Target, ribosome recycling factor from Mycoplasmatota: METKLELKDFIEMINTKSDQIFQRLERNLSKINIGRANPQLVSYLKVDYYETLTPIGEIAAISVPSPQQLLIKPYDQNITKKIASTIVAHKLDVQLQNEGHQIRLILPELTTQKRQELVKSLKKFDEEAKVEIRQVRQEVNKLVKKEEFSEDEERRILTELQKQIDKKIQEVDKVLSEKSANLMSF

Starting design, a 64-residue minibinder: GLNPREREIAILKKMIKRLKDQIKIVRKKIQAEGGGDPNSPNSKLLAVLERKLKKWQKARRKLE

The site on the target centred on a loop carrying Tyr50 and Glu51, flanked by the strand residues Tyr49, Thr52 and Thr54. It extended to Glu58 and Ile59 in a helix and to Tyr75 and Asp76 in another loop, giving a surface of aromatic rings interspersed with acidic groups.

In the starting design, helix 1 of the binder placed Met15 against target Glu51, and Arg18 and Leu19 against target Tyr50. On helix 2, binder Lys44, Leu45, Val48 and Leu49 together covered the target's three tyrosines, Ile59 and Asp76. Further along, binder Arg51 formed a salt bridge with target Glu58, binder Lys52 hydrogen-bonded to target Thr54 and the Tyr49 backbone, and binder Trp56 rested on target Glu51.

All structures were computed, and each change in affinity represents a structure prediction model's assessment of the interface rather than a measurement. Each variant was made from, and compared with, the best design at that point, termed the template.

Arg18Asn, in helix 1 of the binder, decreased predicted affinity. Arg18 had lain against target Tyr50, whereas the asparagine variant could not be placed on the target with confidence. A short amide may lack the reach to cover that ring, although there was no reliable structure to confirm this.

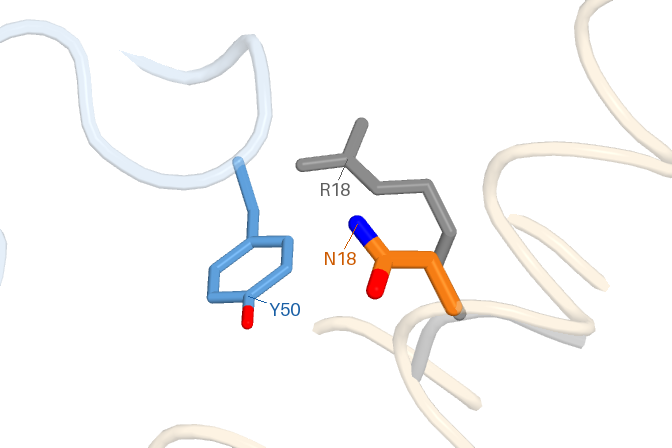
Arg18Asn beside target Tyr50, with the old side chain in gray, the new one in orange and the target in blue. Dashes in these pictures mark polar contacts in a single prediction; some don't hold up in repeat predictions, and the text doesn't count them.

With Leu45Asn, in helix 2, predicted affinity stayed about the same. The leucine had touched target Tyr49, Tyr75 and Asp76, while the asparagine kept no consistent contact. The binder also adopted a different pose, so the comparison said little about the value of leucine in the original arrangement. The starting design remained the template.

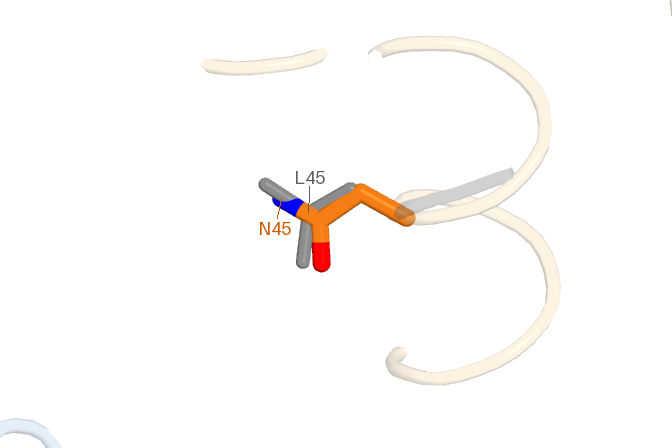
Leu45Asn, with the old binder superposed on the new pose and no target residue near enough to be drawn.

The helix 1 mutation Leu19Arg caused predicted affinity to fall. Leu19 had provided a nonpolar surface for target Tyr50, and with arginine the model found no dependable binding orientation. A long, charged side chain was probably difficult to accommodate there.

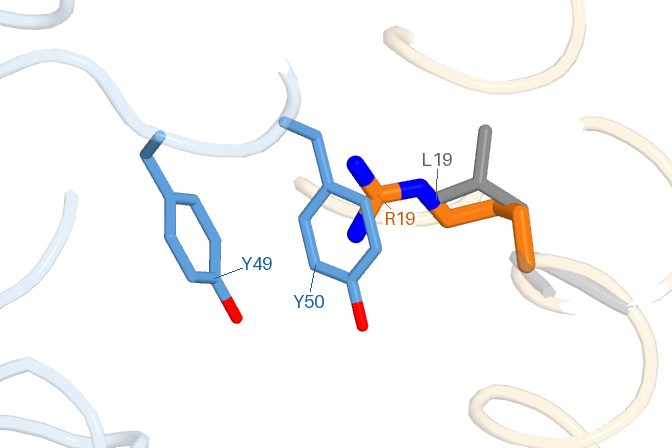
Leu19Arg superposed on the earlier design's pose, with target Tyr49 and Tyr50.

Met15Ile increased predicted affinity greatly, and this variant became the template. Both side chains sat against target Glu51 from helix 1, but binder Arg18 now also formed a salt bridge with that glutamate. The shorter, branched isoleucine is less flexible than methionine and may have seated the target loop more firmly. The contribution of the bridge could not be separated from that of the new side chain in this comparison.

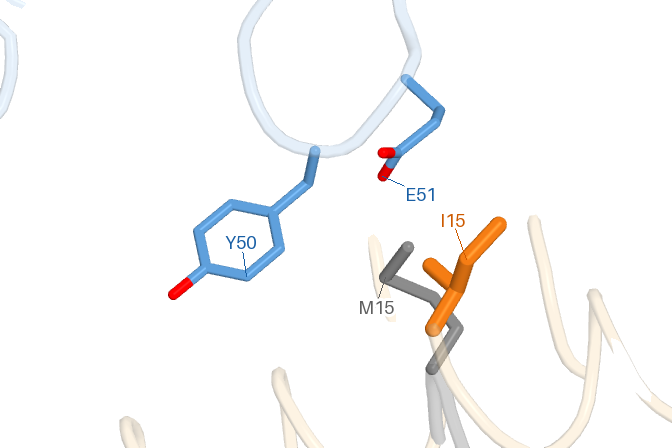
Met15Ile with target Tyr50 and Glu51.

When Ile11Arg was added, one turn earlier in helix 1, predicted affinity rose, and the template became Met15Ile + Ile11Arg. Ile11 had made no stable contact with the target, and the arginine only grazed target Glu51, while the bridge from binder Arg18 to that residue disappeared. Extra positive charge near the acidic loop may have helped, but the contacts alone did not explain the gain.

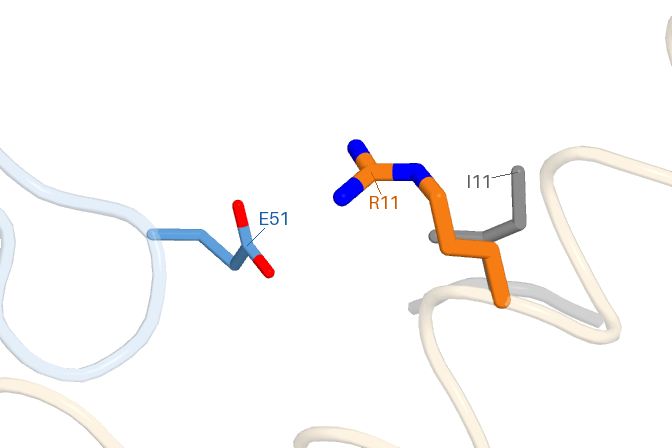
Ile11Arg with target Glu51.

Arg18Phe brought a large decrease in predicted affinity. The arginine's contact with target Tyr50 gave way to a complex that could not be modelled reliably. Although phenylalanine can stack with tyrosine, the result suggested, together with Arg18Asn, that this position was better served by a flexible, positively charged chain.

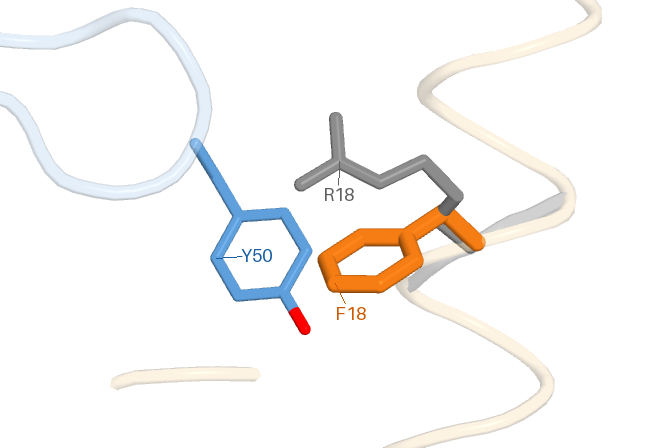
Arg18Phe laid onto the earlier design's pose, with target Tyr50.

For Ile15Arg, predicted affinity fell sharply. The arginine still lay against target Glu51, and binder Arg18 regained its salt bridge to that residue but left target Tyr50. On helix 2, Lys52 lost its packing against target Thr54, and Lys55 lost the hydrogen bond it made to target Thr52 in the template. Charge pairing with the glutamate apparently could not offset the disturbance from a longer, polar side chain.

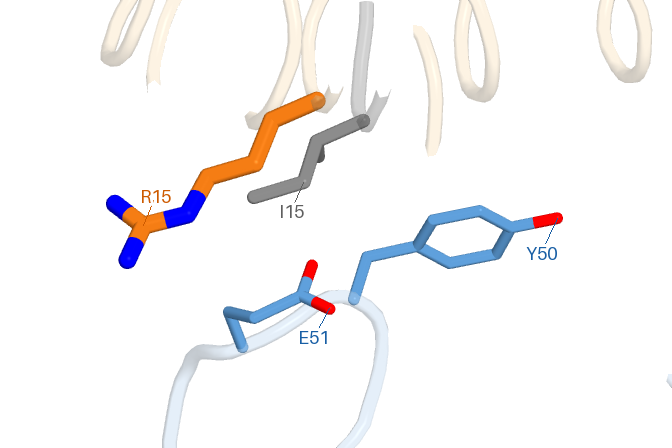
Ile15Arg with target Tyr50 and Glu51.

Leu45Thr decreased predicted affinity substantially. In the template, the leucine covered target Tyr75 and Asp76, whereas threonine hydrogen-bonded to the Tyr75 backbone. Binder Gln22 and Pro41 gained contacts with target Tyr50 and Tyr75, respectively, but binder Arg18 no longer packed against Tyr50, nor binder Lys52 against target Thr54. These scattered changes suggested a less favourable seating of the binder. Polarity alone was an uncertain explanation, since asparagine had been tolerated in the starting design.

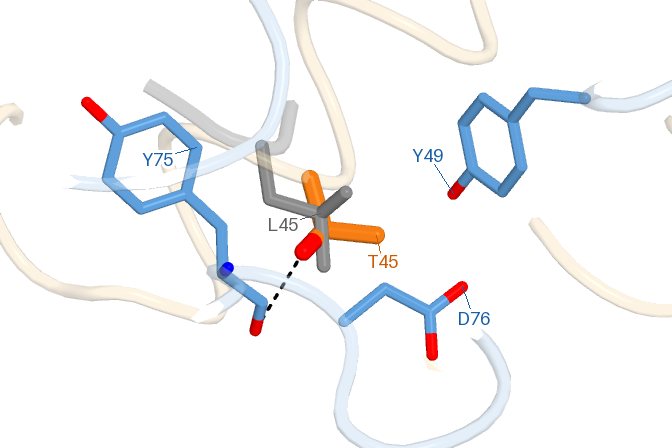
Leu45Thr with target Tyr49, Tyr75 and Asp76.

Ile15Leu left predicted affinity essentially unchanged. Leucine preserved the contact with target Glu51 and also reached target Tyr50. Either branched hydrocarbon side chain therefore seemed to fit against the loop, and the template kept its isoleucine.

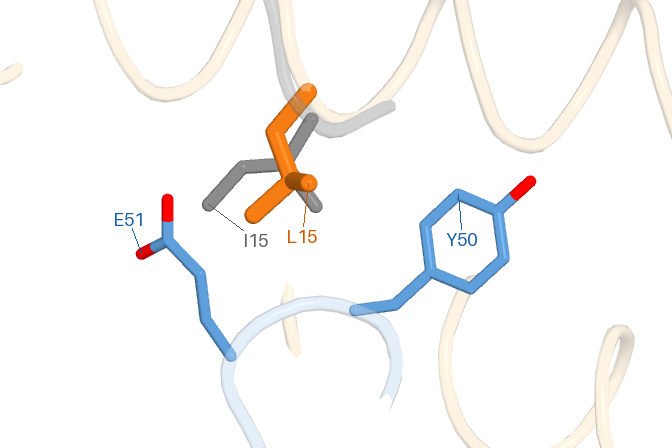
Ile15Leu with target Tyr50 and Glu51.

After Leu45Tyr, predicted affinity was similar to that of the template. The tyrosine gave up target Asp76, retained Tyr75, reached Ile59, and both touched and hydrogen-bonded to Tyr49. Elsewhere, binder Pro41, Val48 and Lys52 gained contacts with target Tyr75, Glu58 and the Tyr49 backbone, respectively, while binder Arg18, Lys44 and Val48 parted from target Tyr50, Tyr75 and Tyr49. Gains and losses appeared to cancel, and the mutation was not carried forward.

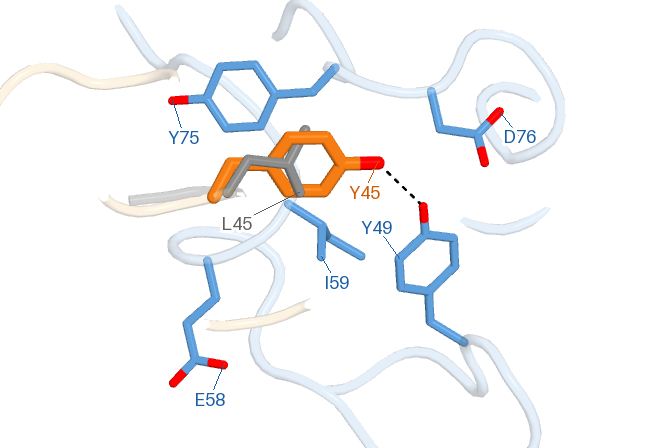
Leu45Tyr, with the old binder superposed on the new pose, among target Tyr49, Glu58, Ile59, Tyr75 and Asp76.

Arg51His, in helix 2 of the binder, had little effect on predicted affinity. The salt bridge to target Glu58 was lost, and histidine found no lasting partner. Salt bridges open to solvent often contribute little because water competes for both charges, which may have been the case here.

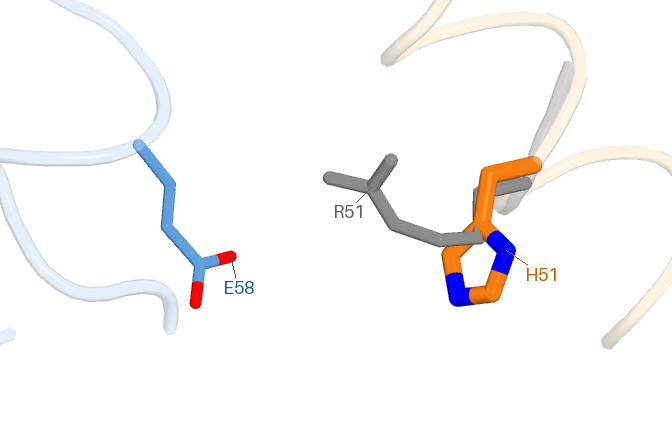
Arg51His with target Glu58.

With Leu19Tyr, predicted affinity fell steeply. Like leucine, the tyrosine lay against target Tyr50, and it added hydrogen bonds to target Thr52 and the backbone of Tyr49 and Tyr50. Binder Gln22 also engaged Tyr50, and binder Arg18 bridged to target Glu51. However, binder Val48 and Lys52 lost their packing against target Tyr49, as did binder Leu49 against Tyr50. The larger ring probably displaced helix 2 from the tyrosine pair, a cost that the new polar bonds did not repay.

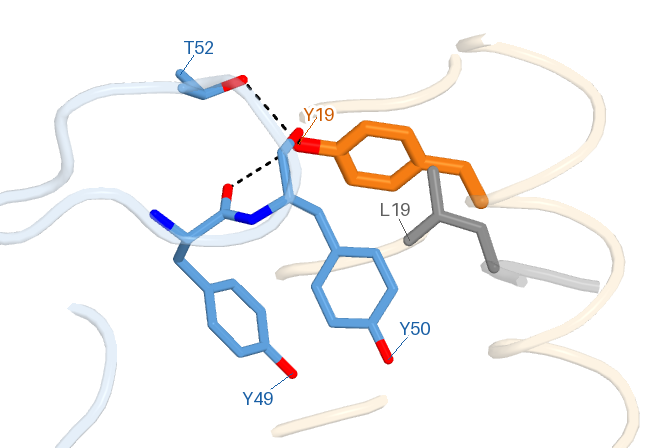
Leu19Tyr with target Tyr49, Tyr50 and Thr52.

The helix 2 mutation Leu49Val produced no clear change in predicted affinity. Leucine had spanned target Tyr49 and Tyr50, whereas the shorter valine reached only Tyr49. Binder Gln22 now hydrogen-bonded to both tyrosines and rested against Tyr50, possibly compensating for the missing nonpolar contact.

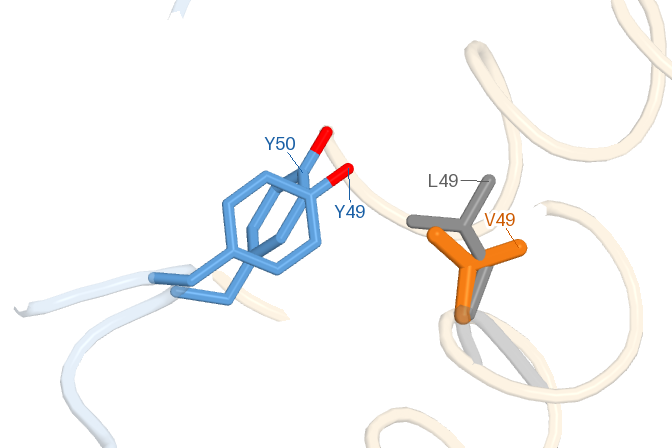
Leu49Val with target Tyr49 and Tyr50.

For Arg51Ala, predicted affinity held roughly steady. Shortening the binder side chain to a methyl group removed the salt bridge with target Glu58 and put no stable contact in its place. This agreed with the histidine variant and strengthened the inference that the bridge was dispensable.

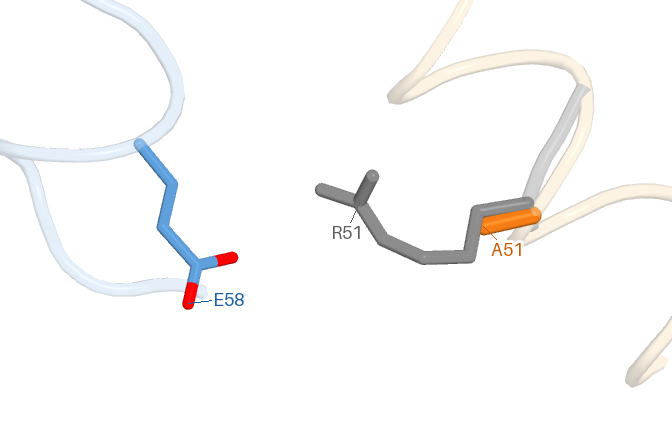
Arg51Ala with target Glu58.

Ile15Glu led to a large fall in predicted affinity. The new side chain still lay against target Glu51, bringing two negative charges close together. As with Ile15Arg, binder Lys52 lost its packing against target Thr54, and binder Lys55 its hydrogen bond to target Thr52. Repulsion probably contributed, but the cost of either charge pointed to a broader preference for a nonpolar residue here.

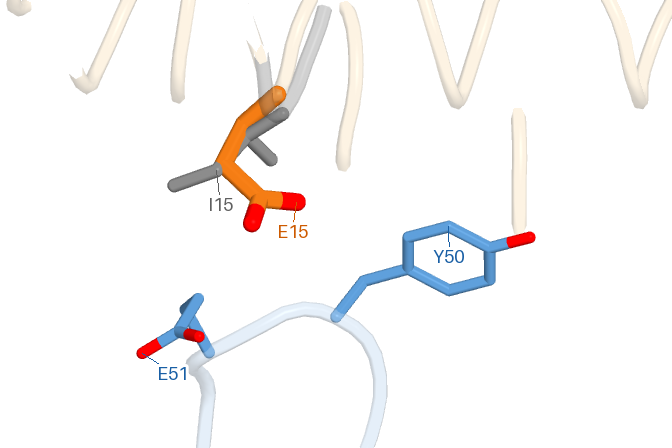
Ile15Glu with target Tyr50 and Glu51.

Leu45Trp neither increased nor decreased predicted affinity appreciably. Tryptophan kept the leucine's contacts with target Tyr75 and Asp76 and added a hydrogen bond to target Tyr49. Binder Pro41 also met Tyr75, while binder Val48 lost touch with target Ile59. As with tyrosine, there seemed to be room for a large ring but no net benefit from it.

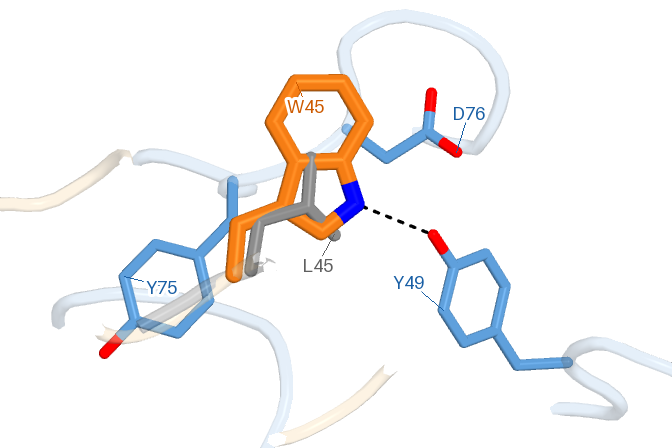
Leu45Trp with target Tyr49, Tyr75 and Asp76.

With Arg18Lys, predicted affinity remained near the template's level. Lysine only brushed target Tyr50, against which arginine had packed. Given the decreases with asparagine and phenylalanine, a long, positively charged side chain appeared to matter more than close contact with the ring, perhaps because target Glu51 lay nearby.

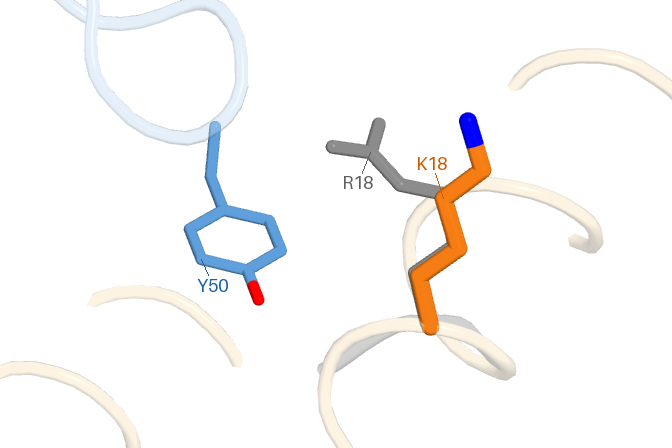
Arg18Lys with target Tyr50.

Trp56His, in helix 2, left predicted affinity about where it had been. Histidine preserved the tryptophan's hydrogen bond to the backbone of target Tyr50 and exchanged packing against target Glu51 for a hydrogen bond to target Thr52. Binder Lys52 and Lys55 settled against that threonine, although Lys55 no longer hydrogen-bonded to it. Both rings carry an NH donor, which may explain why one could stand in for the other.

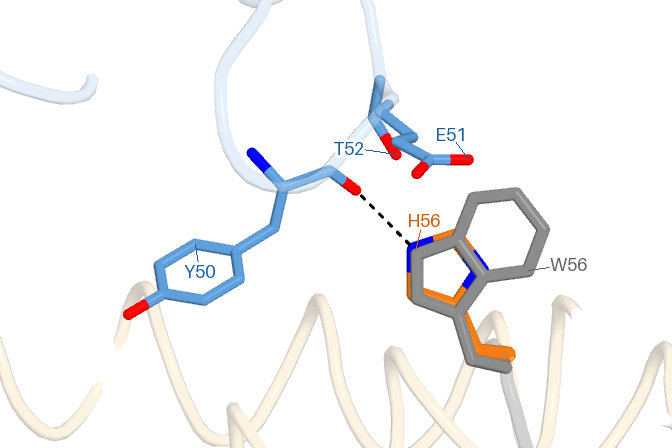
Trp56His with target Tyr50, Glu51 and Thr52.

The best design overall was Met15Ile + Ile11Arg, which had a confidently modelled interface and a predicted affinity far above that of the starting design.

Its sequence was: GLNPREREIARLKKIIKRLKDQIKIVRKKIQAEGGGDPNSPNSKLLAVLERKLKKWQKARRKLE

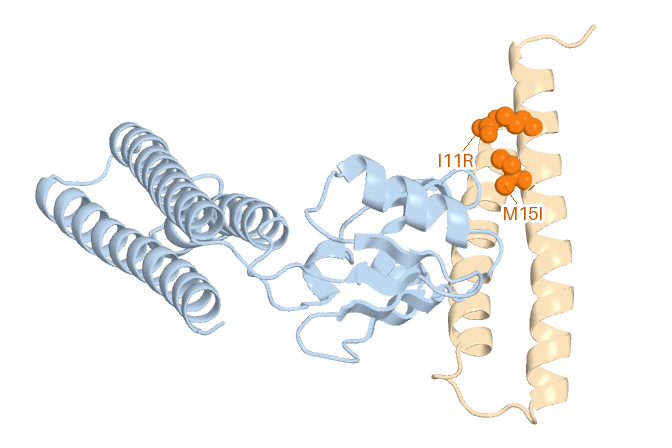
The whole final complex, with the target in pale blue, the binder in pale orange and the side chains introduced by Met15Ile + Ile11Arg as orange spheres.

Taken together, the predictions favoured a binder that met the target's Tyr49, Tyr50 and Glu51 with compact nonpolar side chains and placed positive charge alongside them. On helix 1, position 15 did best with isoleucine or leucine, and position 19 with leucine rather than arginine or tyrosine. Position 18 suited arginine or lysine, and arginine was preferred to isoleucine at position 11.

On helix 2, binder Val48 and Leu49 covered the target's tyrosine pair, with valine also accepted at position 49. Binder Lys52 lost its packing against target Thr54 in several of the largest decreases, so that contact seemed worth preserving, although the lysine itself was never mutated. In the improved template, position 45 accommodated leucine, tyrosine or tryptophan against target Tyr75. Binder position 56 accepted tryptophan or histidine, and position 51 did not need its salt bridge.

The predictions disfavoured either charge at binder position 15, asparagine or phenylalanine at 18, arginine or tyrosine at 19, and threonine at 45. Additional hydrogen bonds and salt bridges were a poor guide to predicted affinity, particularly when they came at the expense of existing packing around the target's tyrosines.